# Reshaping a nanobody against RQC P-site tRNA stabilizing factor

The nanobody covers an exposed strand edge on RQC P-site tRNA stabilizing factor, together with a neighbouring helix and a basic loop. This surface offers free backbone groups, glutamates and small hydrophobic patches.

The target sequence is: MRLDKFMKVARLSKRRTVAKEALEAGRVLRAGHTLKPGYQVKSGDELEIHYARRIVTVRVLAVPERPGVRTDPATLYEVIAERAEDDLPPL

The starting nanobody is: QVQLQESGGGLVQPGGSLRLSCAASGSVSSIQNWGWYRQAPGKQREQVATIFGSGRTEYADSVKGRFTISRDNAKNTVYLQMNSLKPEDTAVYYCNAIVIDGDPDFSNSWGQGTQVTVSS

All structures and binding changes here are computed predictions, not observations. Numbering is sequential along each chain, not by an antibody scheme. Each step edits the parent, meaning the best nanobody so far, and only improvements carry forward.

## Phenylalanine 52 to arginine, glycine 53 to valine

Let's begin in CDR2, where Phe52 rests against target Glu78 and Gly53 grazes target Ala74 and Thr75. Editing both is predicted to hurt binding. The complex cannot be modelled reliably, and neither edit can be singled out.

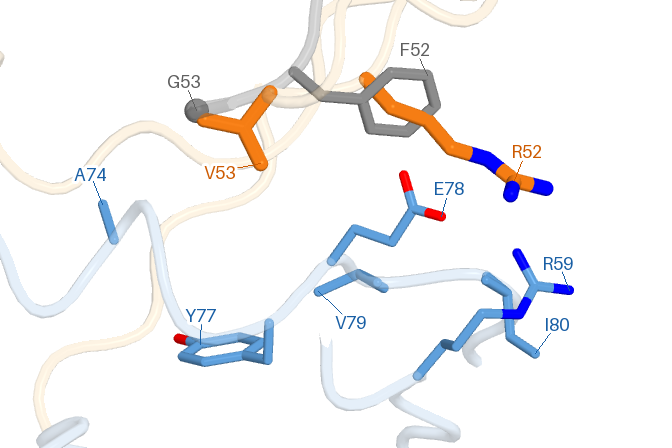
Phenylalanine 52 to arginine and glycine 53 to valine near target Ala74 and Glu78, with old side chains gray, new ones orange and target residues blue. Only one of the repeated predictions is pictured each time, with dashes for its possible hydrogen bonds; the description keeps to bonds found in a majority of the models.

## Glycine 53 to glutamate

Gly53, beside target Ala74 and Thr75, now changes alone. Glutamate seems to diminish predicted affinity greatly. Its contacts are uncertain, but a long, charged side chain probably fits poorly so near the target backbone.

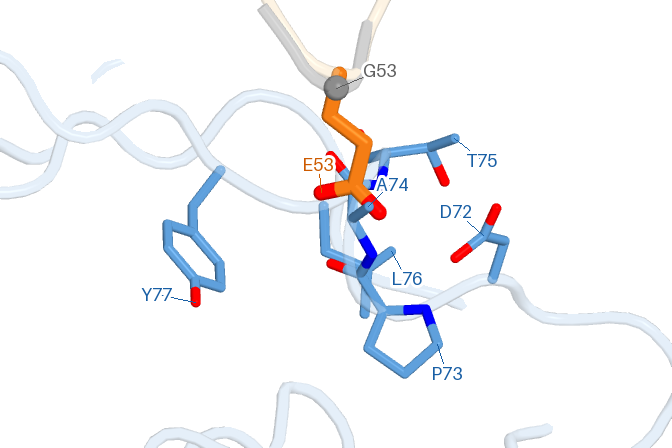
Glycine 53 to glutamate, overlaid on the parent's pose near target Ala74 and Thr75.

## Asparagine 33 to leucine, phenylalanine 106 to tryptophan

Asn33 in CDR1 hydrogen-bonds to the backbone of target Val79, while Phe106 in CDR3 covers target Arg54, Val56 and Glu82. These edits render the modelled binder far less potent. No dependable pose emerges; leucine's inability to make that bond or tryptophan's bulk could be responsible.

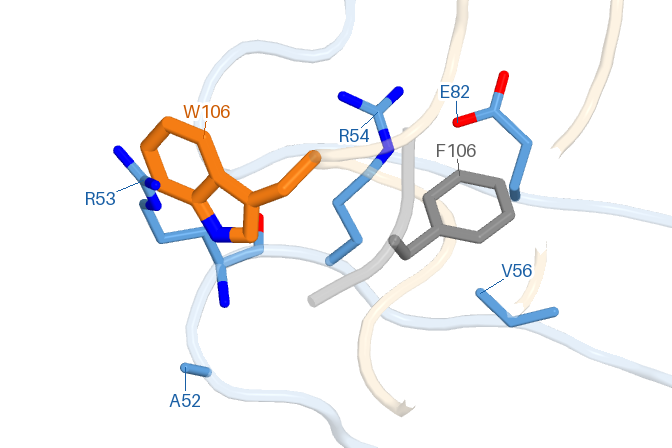
Phenylalanine 106 to tryptophan, overlaid on the parent's pose near target Arg54, Val56 and Glu82.

## Glutamine 32 to arginine

Gln32 in CDR1 lies against target Ala74, Tyr77 and Val79, hydrogen-bonding to Tyr77. The predicted verdict on arginine: a much improved binder, and the new parent.

Arg32 keeps that bond and trades target Val79 for Pro73. Its longer chain may lie better along the helix while still donating a hydrogen bond, though so modest a change hardly explains the size of the gain.

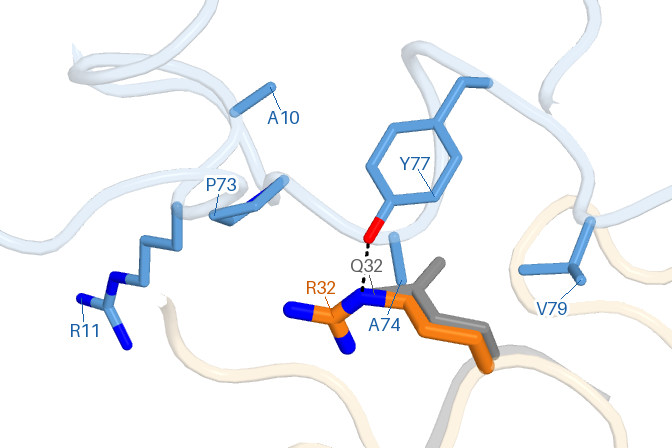
Glutamine 32 to arginine among target Pro73, Ala74 and Tyr77.

## Phenylalanine 52 to tyrosine, aspartate 101 to asparagine

Consider Phe52, against target Glu78, and Asp101 in CDR3, which skims target Arg11 and Lys14. These conservative edits hurt predicted binding. Both new residues keep those contacts, but binder Arg32 leaves target Pro73. Removing a negative charge near the basic loop may cost something, as may the added hydroxyl.

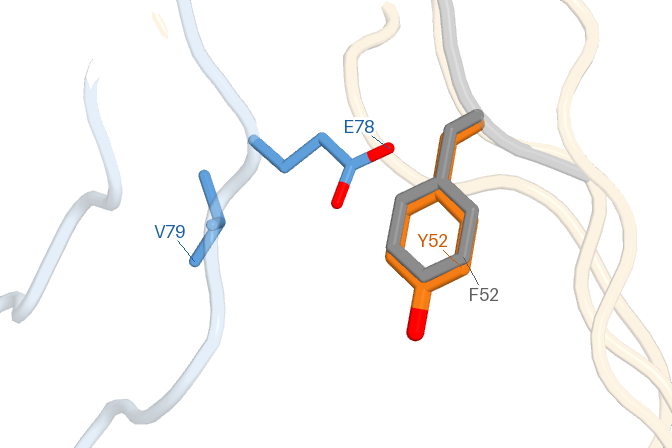
Phenylalanine 52 to tyrosine beside target Glu78 and Val79.

## Proline 104 to aspartate

Pro104 in CDR3 has no lasting contact with the target. Aspartate seems to leave predicted affinity about intact, so the parent stays. Asp104 finds no partner either. Binder Asp103 gains target Ser13 while binder Ile100 loses target Leu12, perhaps an even trade.

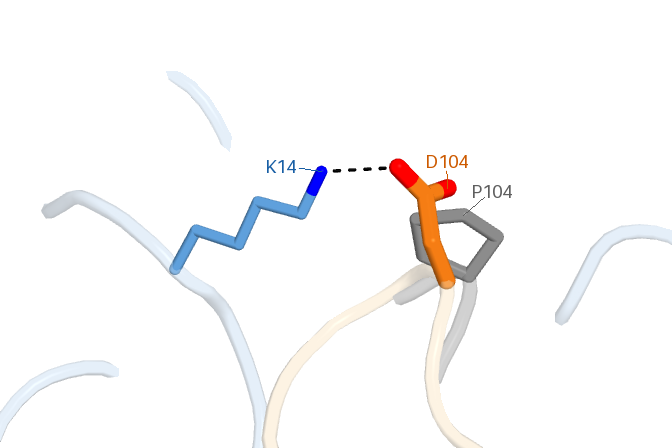
Proline 104 to aspartate near target Lys14.

## Proline 104 to aspartate, phenylalanine 106 to isoleucine

The unengaged Pro104 now changes along with Phe106, which sits on target Arg54, Val56 and Glu82. The pair renders the binder far more potent in the prediction, and both edits carry forward.

Ile106 keeps those neighbours and adds target Tyr51. Backbone hydrogen bonds join Asp104 to target Ala52 and binder Gly102 to target Lys14, which also forms a salt bridge with binder Asp103. Since aspartate alone is neutral, isoleucine makes the difference here, plausibly because its smaller, branched shape lets CDR3 settle closer.

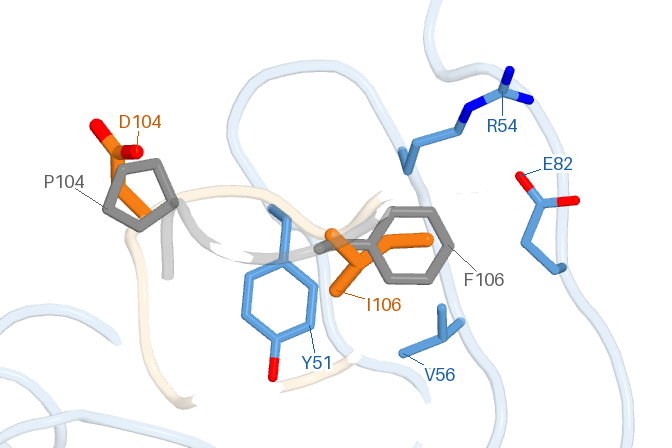
Phenylalanine 106 to isoleucine and proline 104 to aspartate, with target Tyr51, Arg54, Val56 and Glu82.

## Asparagine 108 to histidine

Asn108 in CDR3 touches and hydrogen-bonds to target Glu82. The computed verdict on histidine: a badly impaired binder. His108 keeps the bond and reaches target Leu91, but binder Ile98 loses contact with Glu82. The ring and the isoleucine may compete for room.

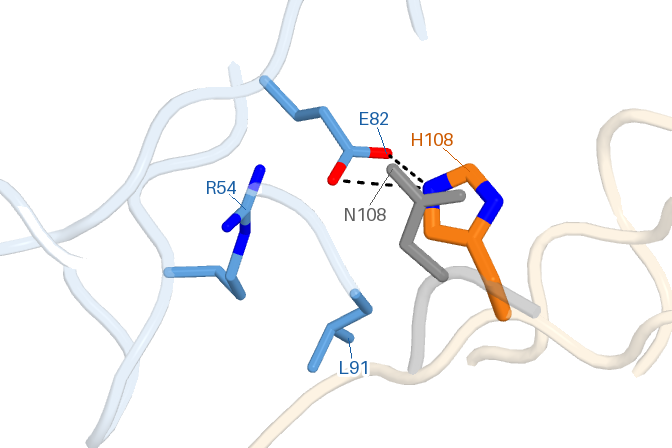
Asparagine 108 to histidine near target Arg54, Glu82 and Leu91.

## Valine 28 to threonine, asparagine 108 to histidine

Let's pair that edit beside target Glu82 with one at CDR1's Val28, which makes no persistent contact. Together they hurt predicted binding severely. Thr28 stays unengaged and binder Ile98 again leaves Glu82, now for target Val79, suggesting the same crowding.

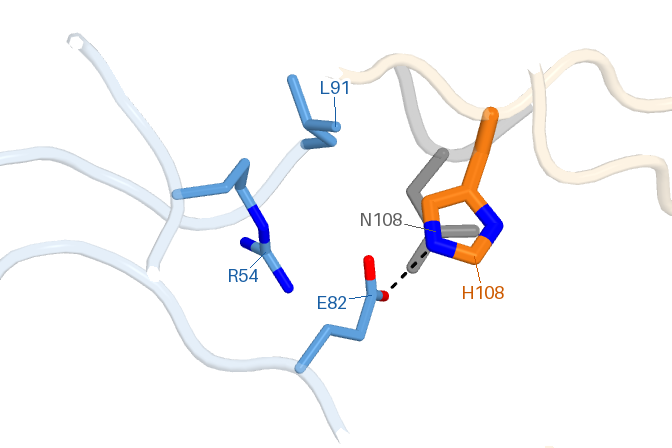
Asparagine 108 to histidine in the Thr28 variant, near target Glu82 and Leu91.

## Serine 30 to glycine, asparagine 108 to histidine

Ser30 in CDR1 has no regular target partner, while Asn108 holds target Glu82. This pair seems to diminish computed affinity sharply. Gly30 adds no contact, and although His108 keeps the hydrogen bond, binder Ile98 once more loses Glu82.

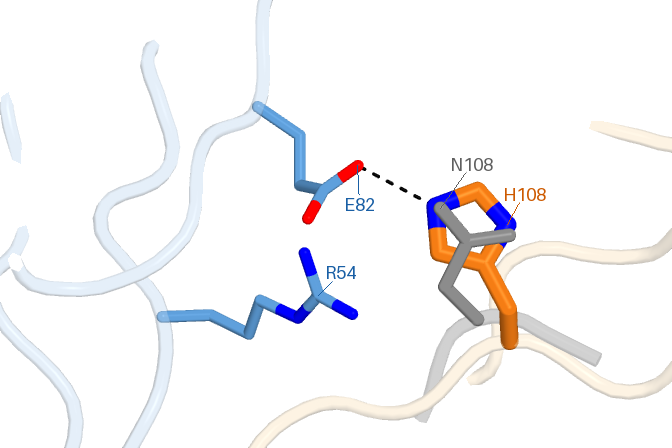
Asparagine 108 to histidine in the Gly30 variant, near target Arg54 and Glu82.

## Arginine 56 to threonine, aspartate 104 to phenylalanine

Arg56 in CDR2 forms a salt bridge with target Glu78, and Asp104 pairs its backbone with target Ala52. The edits render the modelled binder much less potent. Its placement is uncertain; losing the charge pair or disturbing CDR3 with a large ring could each contribute.

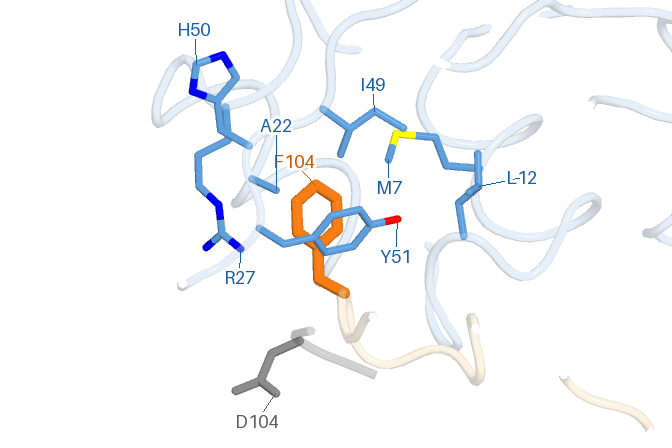
Aspartate 104 to phenylalanine near target Leu12, Ala22 and Tyr51.

## Phenylalanine 52 to proline, isoleucine 106 to valine

Phe52 meets target Glu78, and Ile106 nestles among target Tyr51, Arg54, Val56 and Glu82. The predicted verdict on changing both: a greatly impaired binder. No trustworthy pose results. Proline may distort the strand entering CDR2, and valine may underfill its site.

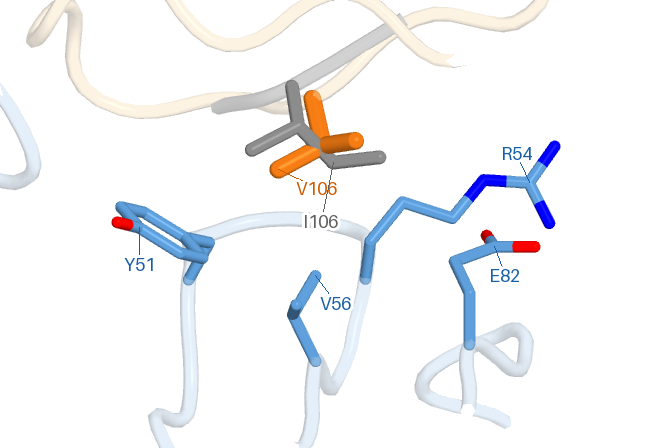
Isoleucine 106 to valine among target Tyr51, Arg54, Val56 and Glu82.

## Glycine 102 to asparagine, asparagine 108 to leucine

Now take Gly102, whose backbone bonds to target Arg11 and Lys14, and Asn108, bonded to target Glu82. Replacing both hurts predicted binding badly. The new contacts are unresolved, but leucine's side chain cannot hydrogen-bond, and the CDR3 turn may need glycine's flexibility.

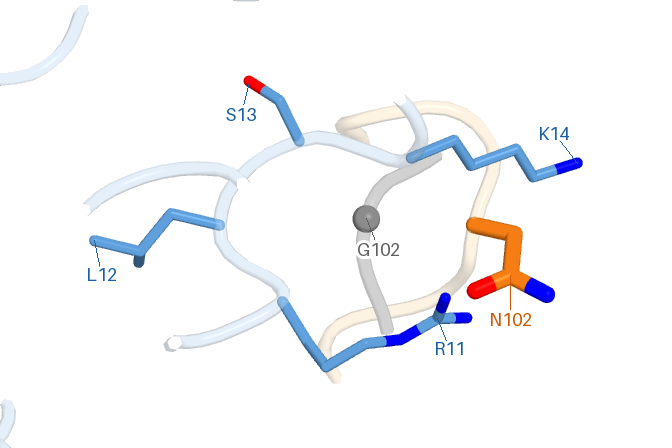
Glycine 102 to asparagine, overlaid on the parent's pose near target Arg11 and Lys14.

## Arginine 32 to leucine, arginine 56 to glutamine

Arg32 touches target Ala74 and bonds to Tyr77, while Arg56 pairs with target Glu78. The edits seem to diminish modelled affinity steeply. The binder has no well-defined placement, perhaps because a hydrogen bond and a salt bridge go at once.

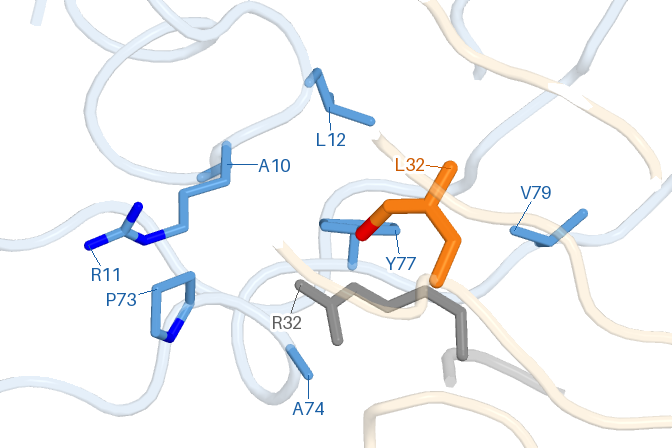
Arginine 32 to leucine near target Ala74, Tyr77 and Val79.

## Glycine 53 to serine

Gly53 only brushes target Ala74 and Thr75. Serine renders the binder less potent in the prediction. Yet Ser53 contacts target Ala74 and hydrogen-bonds to the backbone there and at Tyr77. These gains don't explain the loss; even a small side chain may strain this turn.

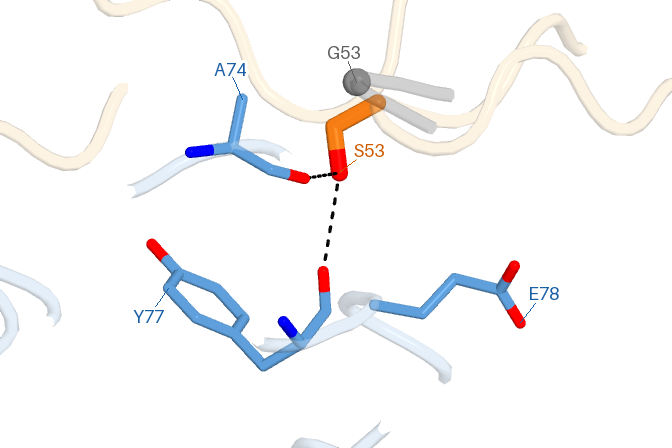
Glycine 53 to serine beside target Ala74, Tyr77 and Glu78.

## Isoleucine 98 to tyrosine, aspartate 105 to glutamine

In CDR3, Ile98 leans on target Glu82, while Asp105 touches target Ala52 and Arg53 and bonds to the target backbone at Arg53 and Arg54. The computed verdict: a severely impaired binder. With no reliable structure, crowding by tyrosine and loss of aspartate's short-reach bonds both remain plausible.

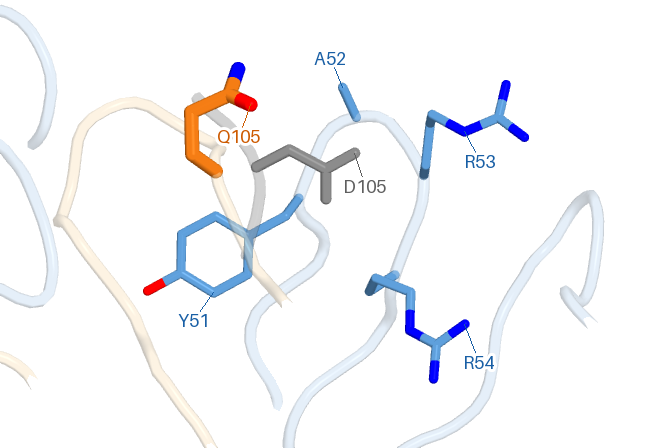
Aspartate 105 to glutamine near target Ala52, Arg53 and Arg54.

## Aspartate 104 to leucine

Let's look at Asp104 alone, with its backbone bond to target Ala52. Leucine hurts predicted binding greatly. It settles against target Ser13, Val18 and Tyr51, but the Ala52 bond disappears, as does binder Asp105's bond to target Arg53. Burying the leucine probably pulls CDR3 out of register.

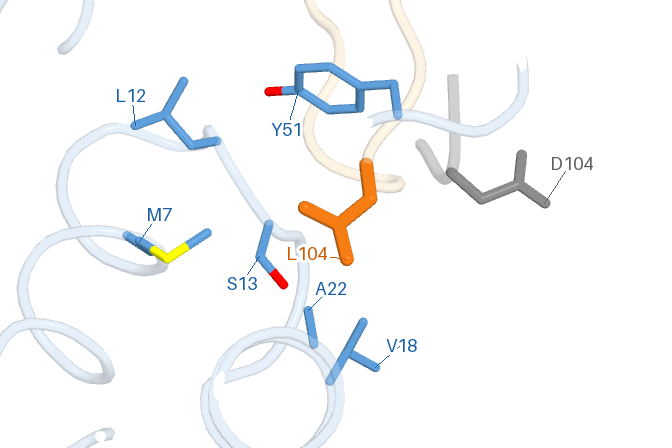
Aspartate 104 to leucine among target Ser13, Val18 and Tyr51.

## Isoleucine 98 to glycine, asparagine 108 to histidine

Ile98 and Asn108 both contact target Glu82, the latter with a hydrogen bond. Changing them together seems to enhance predicted affinity, and this variant becomes the parent.

Gly98 makes no stable contact, His108 bonds to Glu82 and touches target Leu91, and the whole binder shifts. Its Asn33 switches from target Val79 to Glu82, and its framework Tyr37 reaches Leu91. Binder Phe52 leaves target Glu78 to lie along Val79 through Glu82, and binder Arg56 gives up its salt bridge.

Histidine is costly whenever Ile98 remains, so glycine probably makes room for it. Glycine alone is untested.

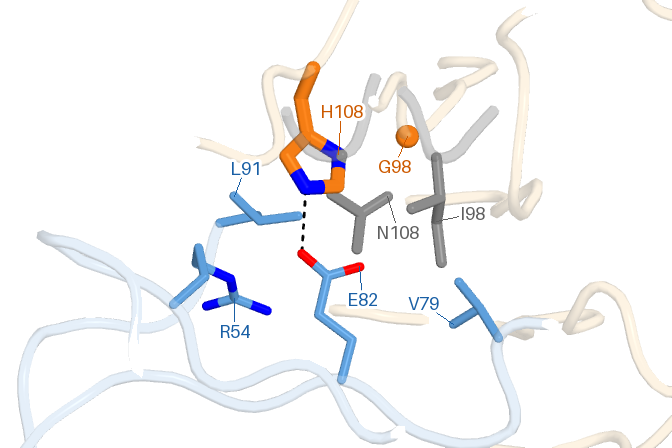
Asparagine 108 to histidine and isoleucine 98 to glycine, with target Val79, Glu82 and Leu91.

## Asparagine 33 to aspartate, phenylalanine 52 to threonine

Asn33 now bonds to target Glu82, and Phe52 covers target Val79 through Glu82. These edits render the modelled binder far less potent, and the parent stays. No convincing pose appears. Aspartate may repel the glutamate, and threonine would cover less of the strand.

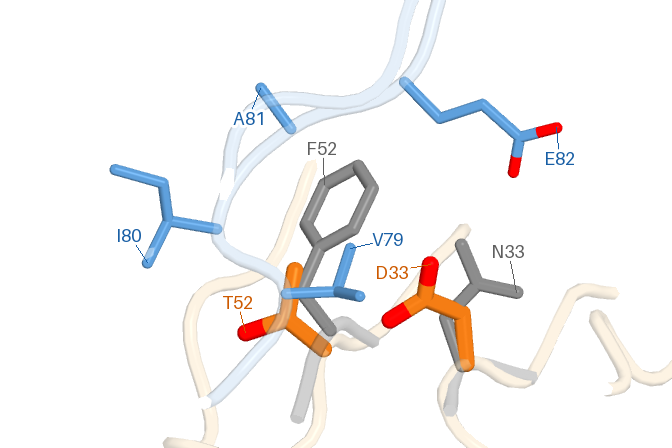
Phenylalanine 52 to threonine and asparagine 33 to aspartate, overlaid on the parent's pose along target Val79 through Glu82.

## What this target wants from a binder

The best design carries Arg32, Gly98, Asp104, Ile106 and His108, and is predicted to bind far better than the starting nanobody, in a well-defined pose.

Its sequence is: QVQLQESGGGLVQPGGSLRLSCAASGSVSSIRNWGWYRQAPGKQREQVATIFGSGRTEYADSVKGRFTISRDNAKNTVYLQMNSLKPEDTAVYYCNAGVIDGDDDISHSWGQGTQVTVSS

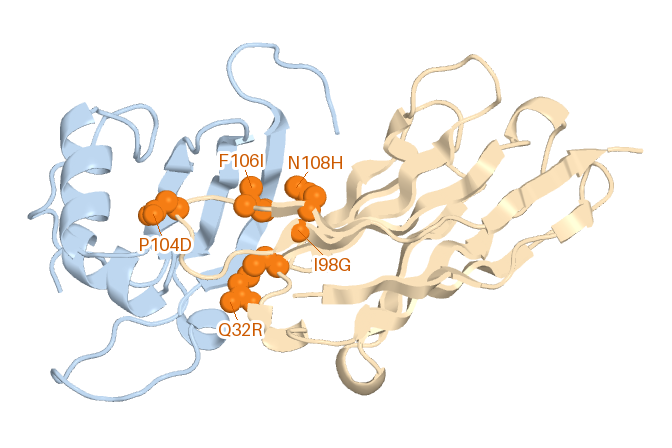
The final complex, with the target pale blue, the binder pale orange and side chains that differ from the start as orange spheres.

Along the target's strand edge, the predictions favor arginine at binder position 32 against target Tyr77, a neutral hydrogen-bond donor at 33 for target Glu82, and phenylalanine at 52. Binder Gly53 and Ser54 pair their backbones with target Val79, and binder Arg56 bonds to the backbone of target Ile80.

At the basic loop, they favor binder Ile100 against target Leu12, with Asp101 and a flexible Gly102 holding target Arg11. Position 104, which ends up bonded to the backbone of target Lys14, does better as aspartate than as leucine. Position 106 suits a compact, branched hydrophobe over target Arg54 and Val56. Histidine at 108 is favored only alongside glycine at 98, where it joins framework Tyr37 and Trp110 around target Leu91.

The predictions argue against side chains at 53, large hydrophobes at 104, and combinations that strip polar partners from the strand edge. They also caution that extra contacts need not mean better binding, and that neighbours such as 98 and 108 are best chosen together.